# Side-chain substitutions in a minibinder for a phage RNA binding protein

The target is an RNA binding protein from an unclassified Caudoviricetes phage, or possibly one domain of it. Its site combines a helix bearing hydrophobic and charged side chains with neighboring strands and loops.

Target sequence: MFKQGDRVKVVKKHHSHVGAEGTVELVYEDRNTFLVKLDGQESMAGFFGDELELVENRVRLTIEVQGSEDSSFVGGDWTPEEIETLVKFAKLVNKVAQSGLQPRIEISRDGEKIVRWDD

The starting binder has 69 residues and meets the site with three helices: PSPQVRQAIEESAEKFRQYIGDDPEREREFRERMTIIYEAYADDPEAKQLIRDFIELTHQKKAEAARRR

Predicted structure:
């Protein structure tokens, strides 16, 4: 079962969007139907629950220059060890960043920031 | 580190290279700060390796960008 805000992947074999990822925007539980805003699409698409798979441990790496934002996106199934190493790396790099114009690294996992620039 | 972690470090290095650009003050600041962090973590081989990899990749990306001009 999915809820609003969940990140999901289309897993329905032979669907035009198989492998695409998106965010669940609306849930109609009584009909087992989920409206998903697929990444890169303007409109939502409807899926049955068995056509979707929950995406967990999705990592987004954002590098920010003061007053602007420029980010890299690195997705996939990350192991806890991989996330721990990435967090350690980001914190080391952020120690180099000084107040002002230095870039810094933020990391989000499943929409939650796990490393902030002021950590 | 795994291939995914290595890719993330590499992408970070490219963004830092873009931030540094051709600004000698940013280049000096980057080098000085990286050296301080590298020396401060003498008791943490993993941290030293991560920072070394990041520095080397940033330098490599800078050299590659210069050749493409």
């Amino acid at each position: 079962m999915f809820k609003q805000g969940d990140r999901v992947k289309v897993v329905k074999k032979h669907h035009s969007h198989v492998g695409a990822e998106g965010t669940v925007e609306l849930v109609y539980e009584d009909r087992n139907t989920f409206l998903v805003k697929l990444d890169g699409q303007e409109s939502m698409a409807g899926f049955f629950g068995d056509e979707l798979e929950l995406v967990e441990n999705r990592v987004r790496l954002t590098i920010e220059v003061q007053g602007s934002e420029d980010s890299s996106f690195v997705g996939g199934d990350w192991t806890p060890e991989e996330i721990e190493t990435l967090v350690k790396f980001a914190k080391l790099v952020n120690k180099v960043a000084q107040s002002g114009l230095q870039p810094r690294i933020e990391i989000s996992r499943d929409g939650e920031k796990i490393v902030r620039w002021d950590d | 580190p795994s291939p995914q972690v290595r890719q993330a470090i590499e992408e970070s290095a490219e963004k830092f290279r873009q931030y540094i650009g051709d600004d000698p003050e940013r280049e000096r600041e980057f080098r000085e700060r990286m050296t301080i962090i590298y020396e401060a973590y003498a008791d943490d081989p993993e941290a030293k390796q991560l920072i070394r990899d990041f520095i080397e990749l940033t330098h490599q990306k800078k050299a590659e960008a210069a050749r493409r001009r």

Every structure and binding effect described here is computed, not measured. Each trial modifies the template, meaning the best design so far.

## Trial 1: A8L

The binder's A8, in helix 1, only grazes target L61, V74, W78 and L86. With leucine there, predicted affinity falls. The binder adopts a different pose in which L8 has no steady contact, so the larger side chain may not fit the original arrangement.

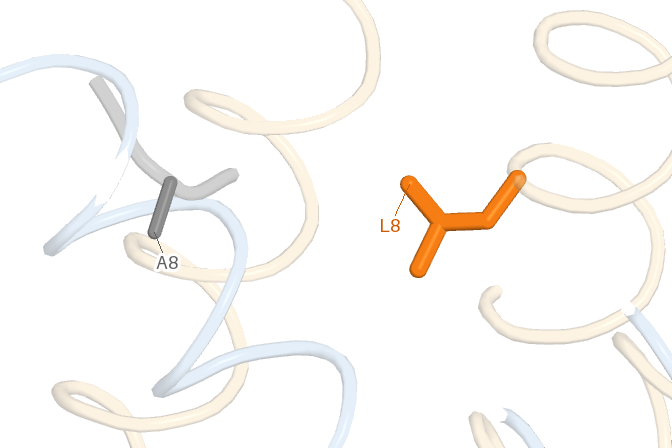
A8L with the old binder laid onto the new pose and no target residue close enough to draw; close-ups show old side chains gray, new ones orange and target residues blue. Dashes in these pictures mark polar contacts in a single prediction; a bond that most other predictions lack is treated as absent in the text.

## Trial 2: Q4H, E11T and E29L

In helix 1, Q4 packs against target W78 and hydrogen-bonds to E82 and the D77 backbone, while E11 brushes the strand around target S72. Helix 2's E29 hydrogen-bonds to target Q102. The modelled interface deteriorates. The pose changes and none of the new residues keeps a steady contact, perhaps because those hydrogen bonds helped position the binder.

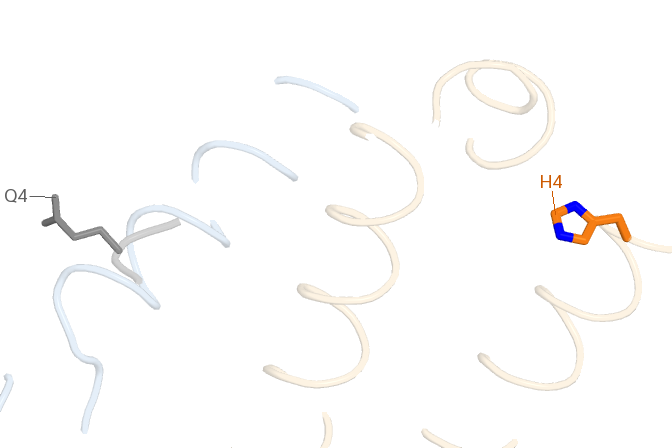
Q4H with the old binder laid onto the new pose and no target residue close enough to draw.

## Trial 3: V5A

V5, in helix 1, rests against target E82. The alanine variant is predicted to bind far worse. No reliable pose emerges, suggesting that this position needs more hydrophobic bulk than a methyl group.

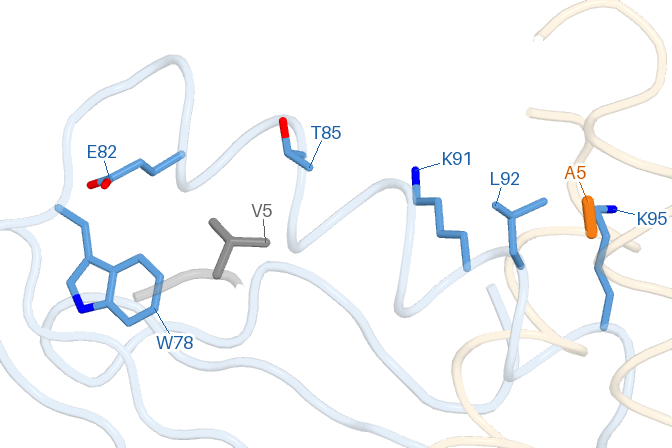
V5A laid onto the template's pose, with target residues including W78, E82 and T85.

## Trial 4: V5I, R52E and F54L

V5 again starts against target E82. In helix 3, R52 has no steady contact and F54 packs against target F89 and V93. Predicted affinity rises, and this variant becomes the template.

I5 reaches target W78, T85 and L86, L54 keeps only F89, and E52 makes no steady contact. Binder Q7 gains target V74 and binder K15 gains G67 and a hydrogen bond to S72, while binder Y19 and A47 lose P103 and L92, respectively. Isoleucine plausibly fills a hydrophobic patch better, though no substitution can be credited alone.

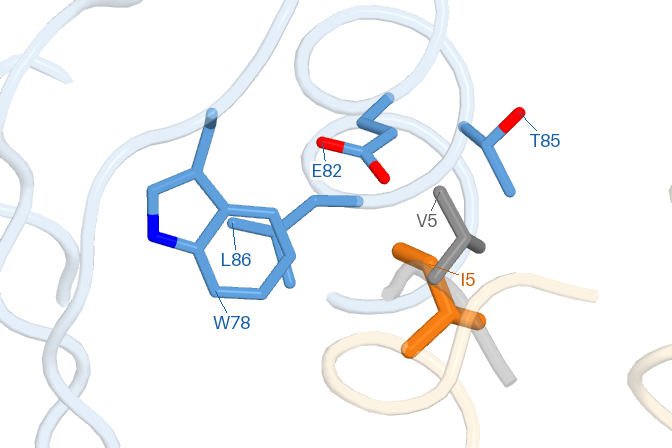
V5I with target W78, E82, T85 and L86.

## Trial 5: Q4R, K15H and Y41L

Q4 holds target D77 and W78. Helix 1's K15 lies along the target's V65–S72 stretch, with a salt bridge to D70 and a hydrogen bond to S72. Helix 2's Y41 touches target L92 and hydrogen-bonds to K95. Together, the substitutions are predicted to be strongly deleterious.

R4 still touches D77 and W78, H15 lies against target I63, V65 and P103, and L41 keeps L92. All three positions lose their polar bonds, which packing alone probably cannot replace.

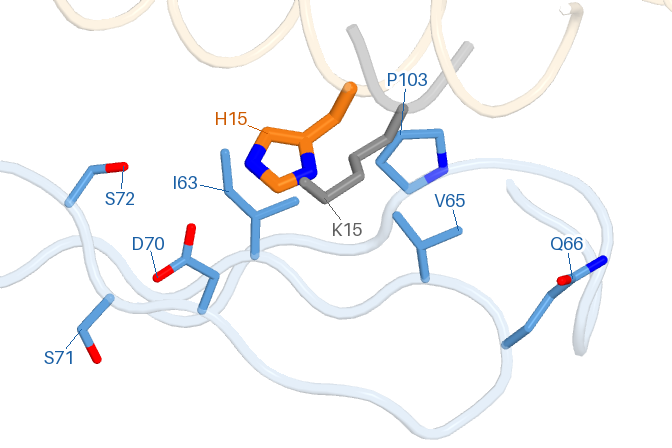
K15H with target residues including I63, V65, D70, S72 and P103.

## Trial 6: Q4W, Y19Q and E29H

Q4 bonds to the target's D77 backbone, while helix 1's Y19 rests on target L101, which E29 only skims. The modelled interface deteriorates sharply, leaving no dependable pose. Losing Q4's amide or Y19's ring could each contribute.

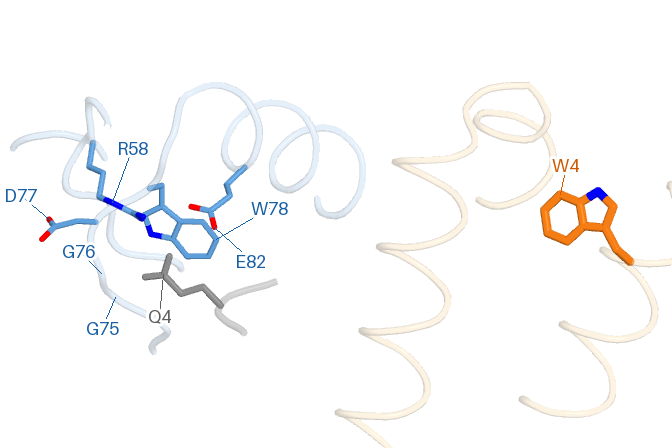
Q4W laid onto the template's pose, with target residues including D77, W78 and E82.

## Trial 7: Q18Y, I36D and L50A

Helix 1's Q18 lightly touches target E69 and D70, and helix 2's I36 has no steady contact. Helix 3's L50 packs against target T85, F89 and L92. Predicted affinity falls steeply, and the pose becomes uncertain. Alanine may leave a cavity against the target helix, while aspartate could destabilize the binder's own helix.

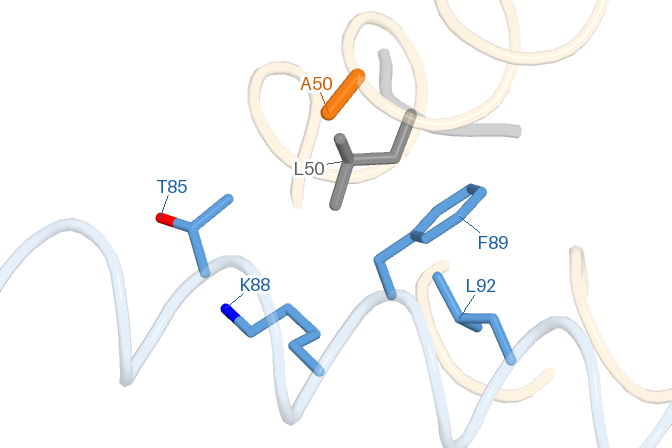
L50A laid onto the template's pose, with target T85, K88, F89 and L92.

## Trial 8: E11D, I37N and L50F

E11 now touches target V65 and hydrogen-bonds to S72. Helix 2's I37 lies against target K95 and V96, and L50 against T85, F89 and L92. This combination is predicted to bind much worse and cannot be placed with confidence. Aspartate shortens the reach, asparagine puts a polar group against valine, and phenylalanine adds bulk; any could be responsible.

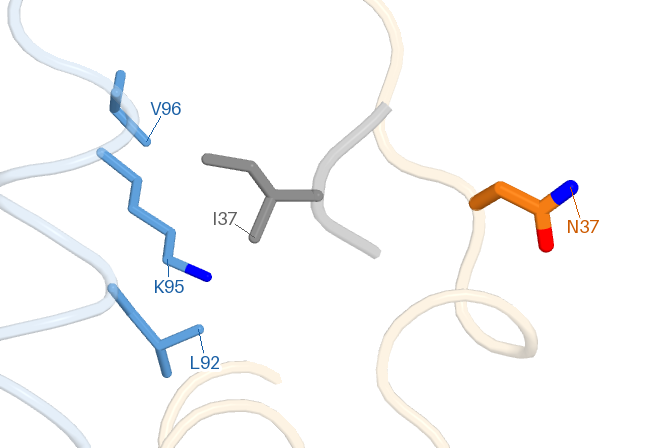
I37N laid onto the template's pose, with target L92, K95 and V96.

## Trial 9: A8L, I9L and F16H

Along helix 1, A8 grazes target V74, L86 and F89, I9 touches F89, and F16 covers V93, V96 and P103. The predicted effect is severely deleterious, with no trustworthy pose. Polar histidine seems a poor match for F16's hydrophobic patch, but its effect is not isolated.

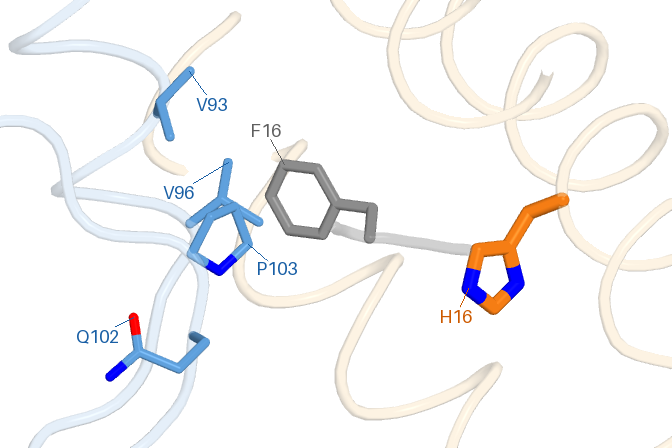
F16H laid onto the template's pose, with target V93, V96, Q102 and P103.

## Trial 10: L50V

L50 spans target T85, F89 and L92. With valine, predicted affinity falls a long way. V50 retains only F89, and binder E46 loses its salt bridge to target K88, although new hydrogen bonds form to target S99 and G100. Since the alanine and phenylalanine variants also fared poorly, leucine's particular length and shape probably matter.

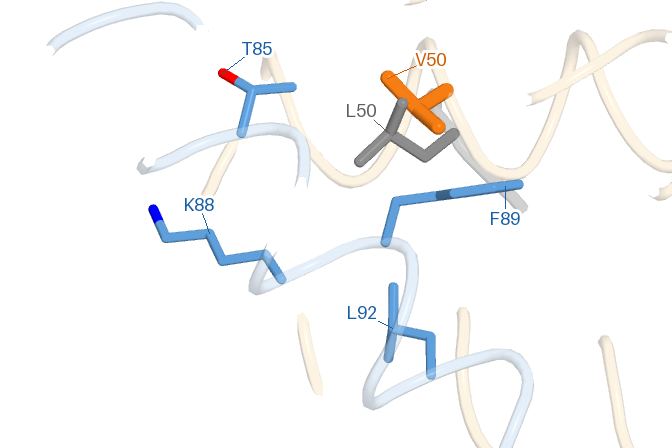
L50V with target T85, K88, F89 and L92.

## Trial 11: A8L

A8 makes only glancing contact with target V74, L86 and F89. With leucine, the modelled interface improves, and the variant becomes the template.

L8 packs against L86 and F89, apparently outweighing the loss of binder Y41's hydrogen bond to target K95. The same substitution was predicted to be deleterious in trial 1, so V5I, R52E and F54L may collectively have made room for it. It also points to I9L or F16H as the trouble in trial 9.

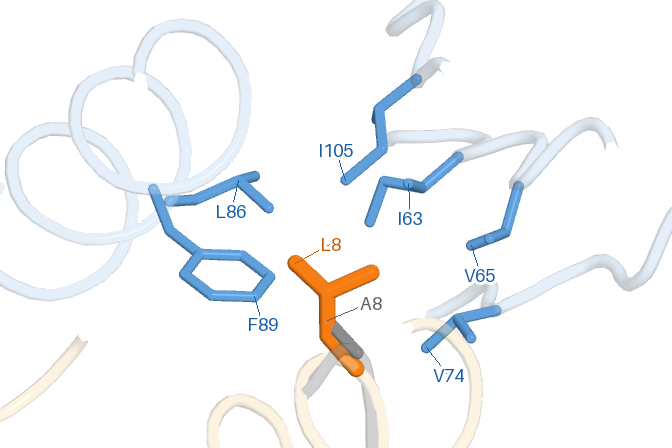
A8L with target residues including V74, L86 and F89.

## Trial 12: I9V, K15Y and Y41F

I9 touches target F89, K15 bonds to D70 and S72, and Y41 lies against L92 and K95. The variant is predicted to bind far worse and has no well-defined pose. As in trial 5, the lysine's charge and the hydroxyl at position 41 disappear together, so their roles remain entangled.

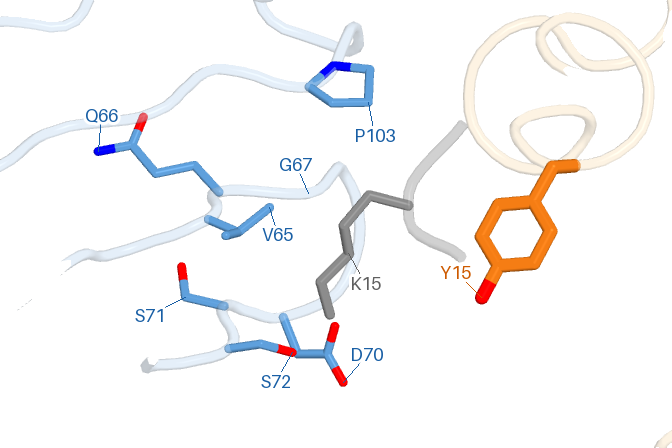
K15Y laid onto the template's pose, with target residues including G67, D70, S72 and P103.

## Trial 13: I51F

I51, in helix 3, contacts target L92. Phenylalanine is predicted to be highly deleterious. F51 keeps L92 and adds target V96, but binder L50 loses L92. The ring may gain its extra contact by displacing a more valuable neighbor.

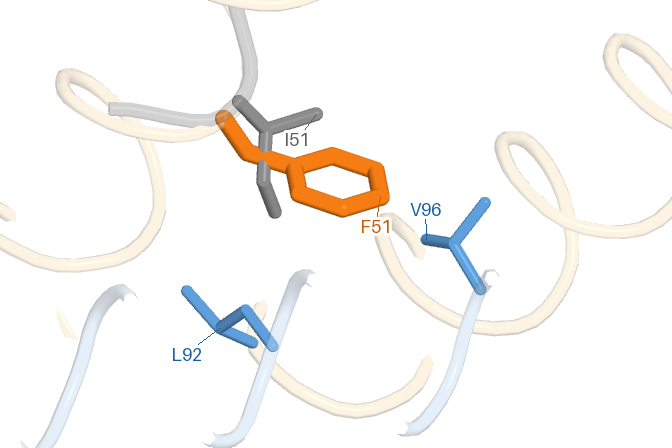
I51F with target L92 and V96.

## Trial 14: Q4E, I9Q and E11D

Q4 holds target D77 and W78, I9 touches F89, and E11 hydrogen-bonds to S72. Predicted affinity falls sharply, and no convincing pose remains. Glutamate cannot donate glutamine's hydrogen bond and brings negative charge near target D77 and E82. A polar residue beside F89 or a shorter reach to S72 could add to the cost.

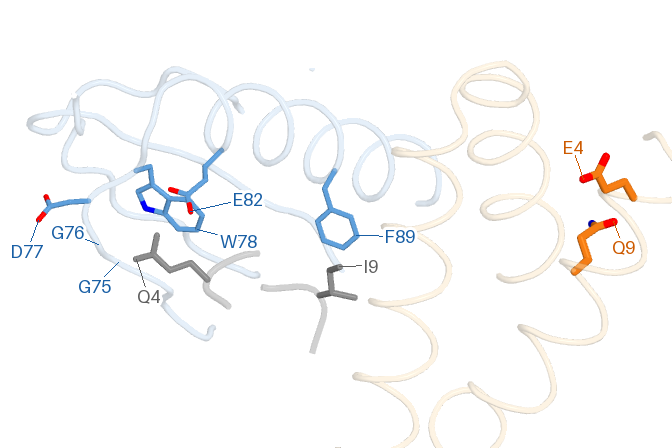
Q4E and I9Q laid onto the template's pose, with target residues including D77, W78, E82 and F89.

## Trial 15: D44N

D44, in the loop before helix 3, forms a salt bridge with target K88. With asparagine, the modelled interface deteriorates greatly and the pose is unresolved. The two side chains are nearly the same size, so the lost charge is the likely cause.

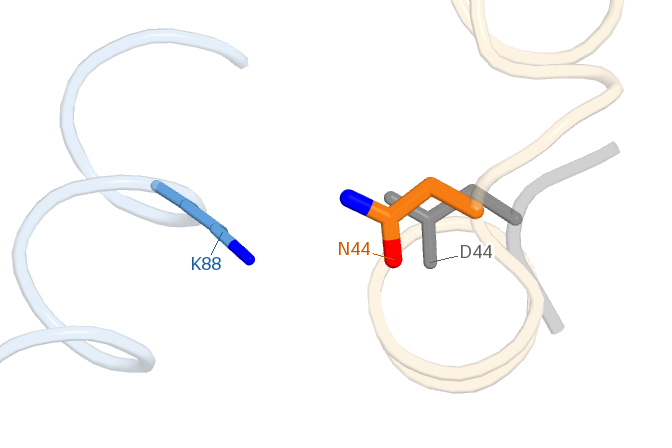
D44N laid onto the template's pose, with target K88.

## Trial 16: I51Y

I51 sits against target L92. The tyrosine variant is predicted to bind much worse. Y51 keeps that contact, but binder L50 loses both target K88 and L92. As with phenylalanine, an aromatic ring seems to disturb the packing next door.

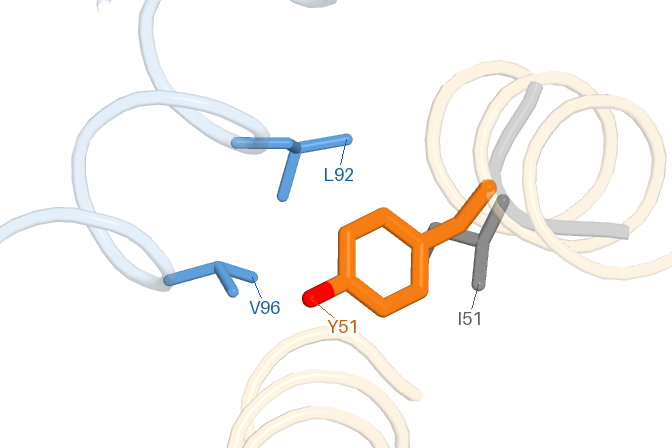
I51Y with target L92 and V96.

## What the target wants from a binder

The best design comes from trial 11 and carries V5I, A8L, R52E and F54L. It has a confidently modelled interface and is predicted to bind far better than the starting binder.

Its sequence: PSPQIRQLIEESAEKFRQYIGDDPEREREFRERMTIIYEAYADDPEAKQLIEDLIELTHQKKAEAARRR

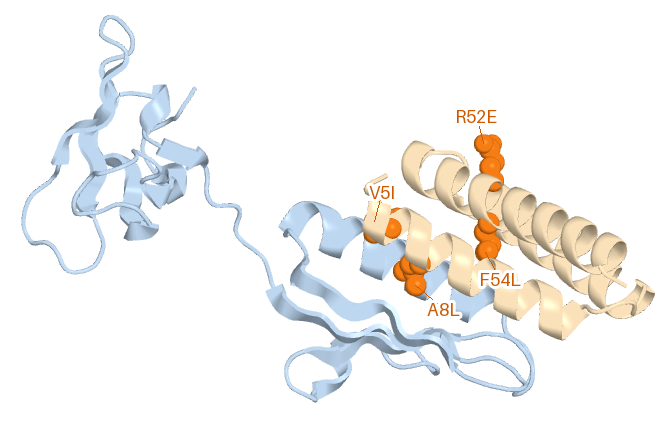
The final complex, with the target pale blue, the binder pale orange and side chains that differ from the start as orange spheres.

The predictions favor closely fitted hydrophobic side chains along the target helix. Binder I5 and L8 cover target W78, L86 and F89, though leucine at 8 helps only with the trial 4 substitutions in place. Binder L50 spans target T85 to L92, with aliphatic I51 beside it. Binder I9, F16 and I37 extend the cover across target F89, V93 and V96, but were only changed in combination.

Around this core, the predictions favor complementary polar groups, most clearly a negative charge at binder position 44 for target K88. Combined trials also support keeping binder Q4 for the target's D77 backbone, K15 for D70 and E11 for S72.

They disfavor shrinking binder positions 5 or 50, placing aromatic rings at 51 and neutralizing D44. An added contact seems worthwhile only when the surrounding packing can accommodate it.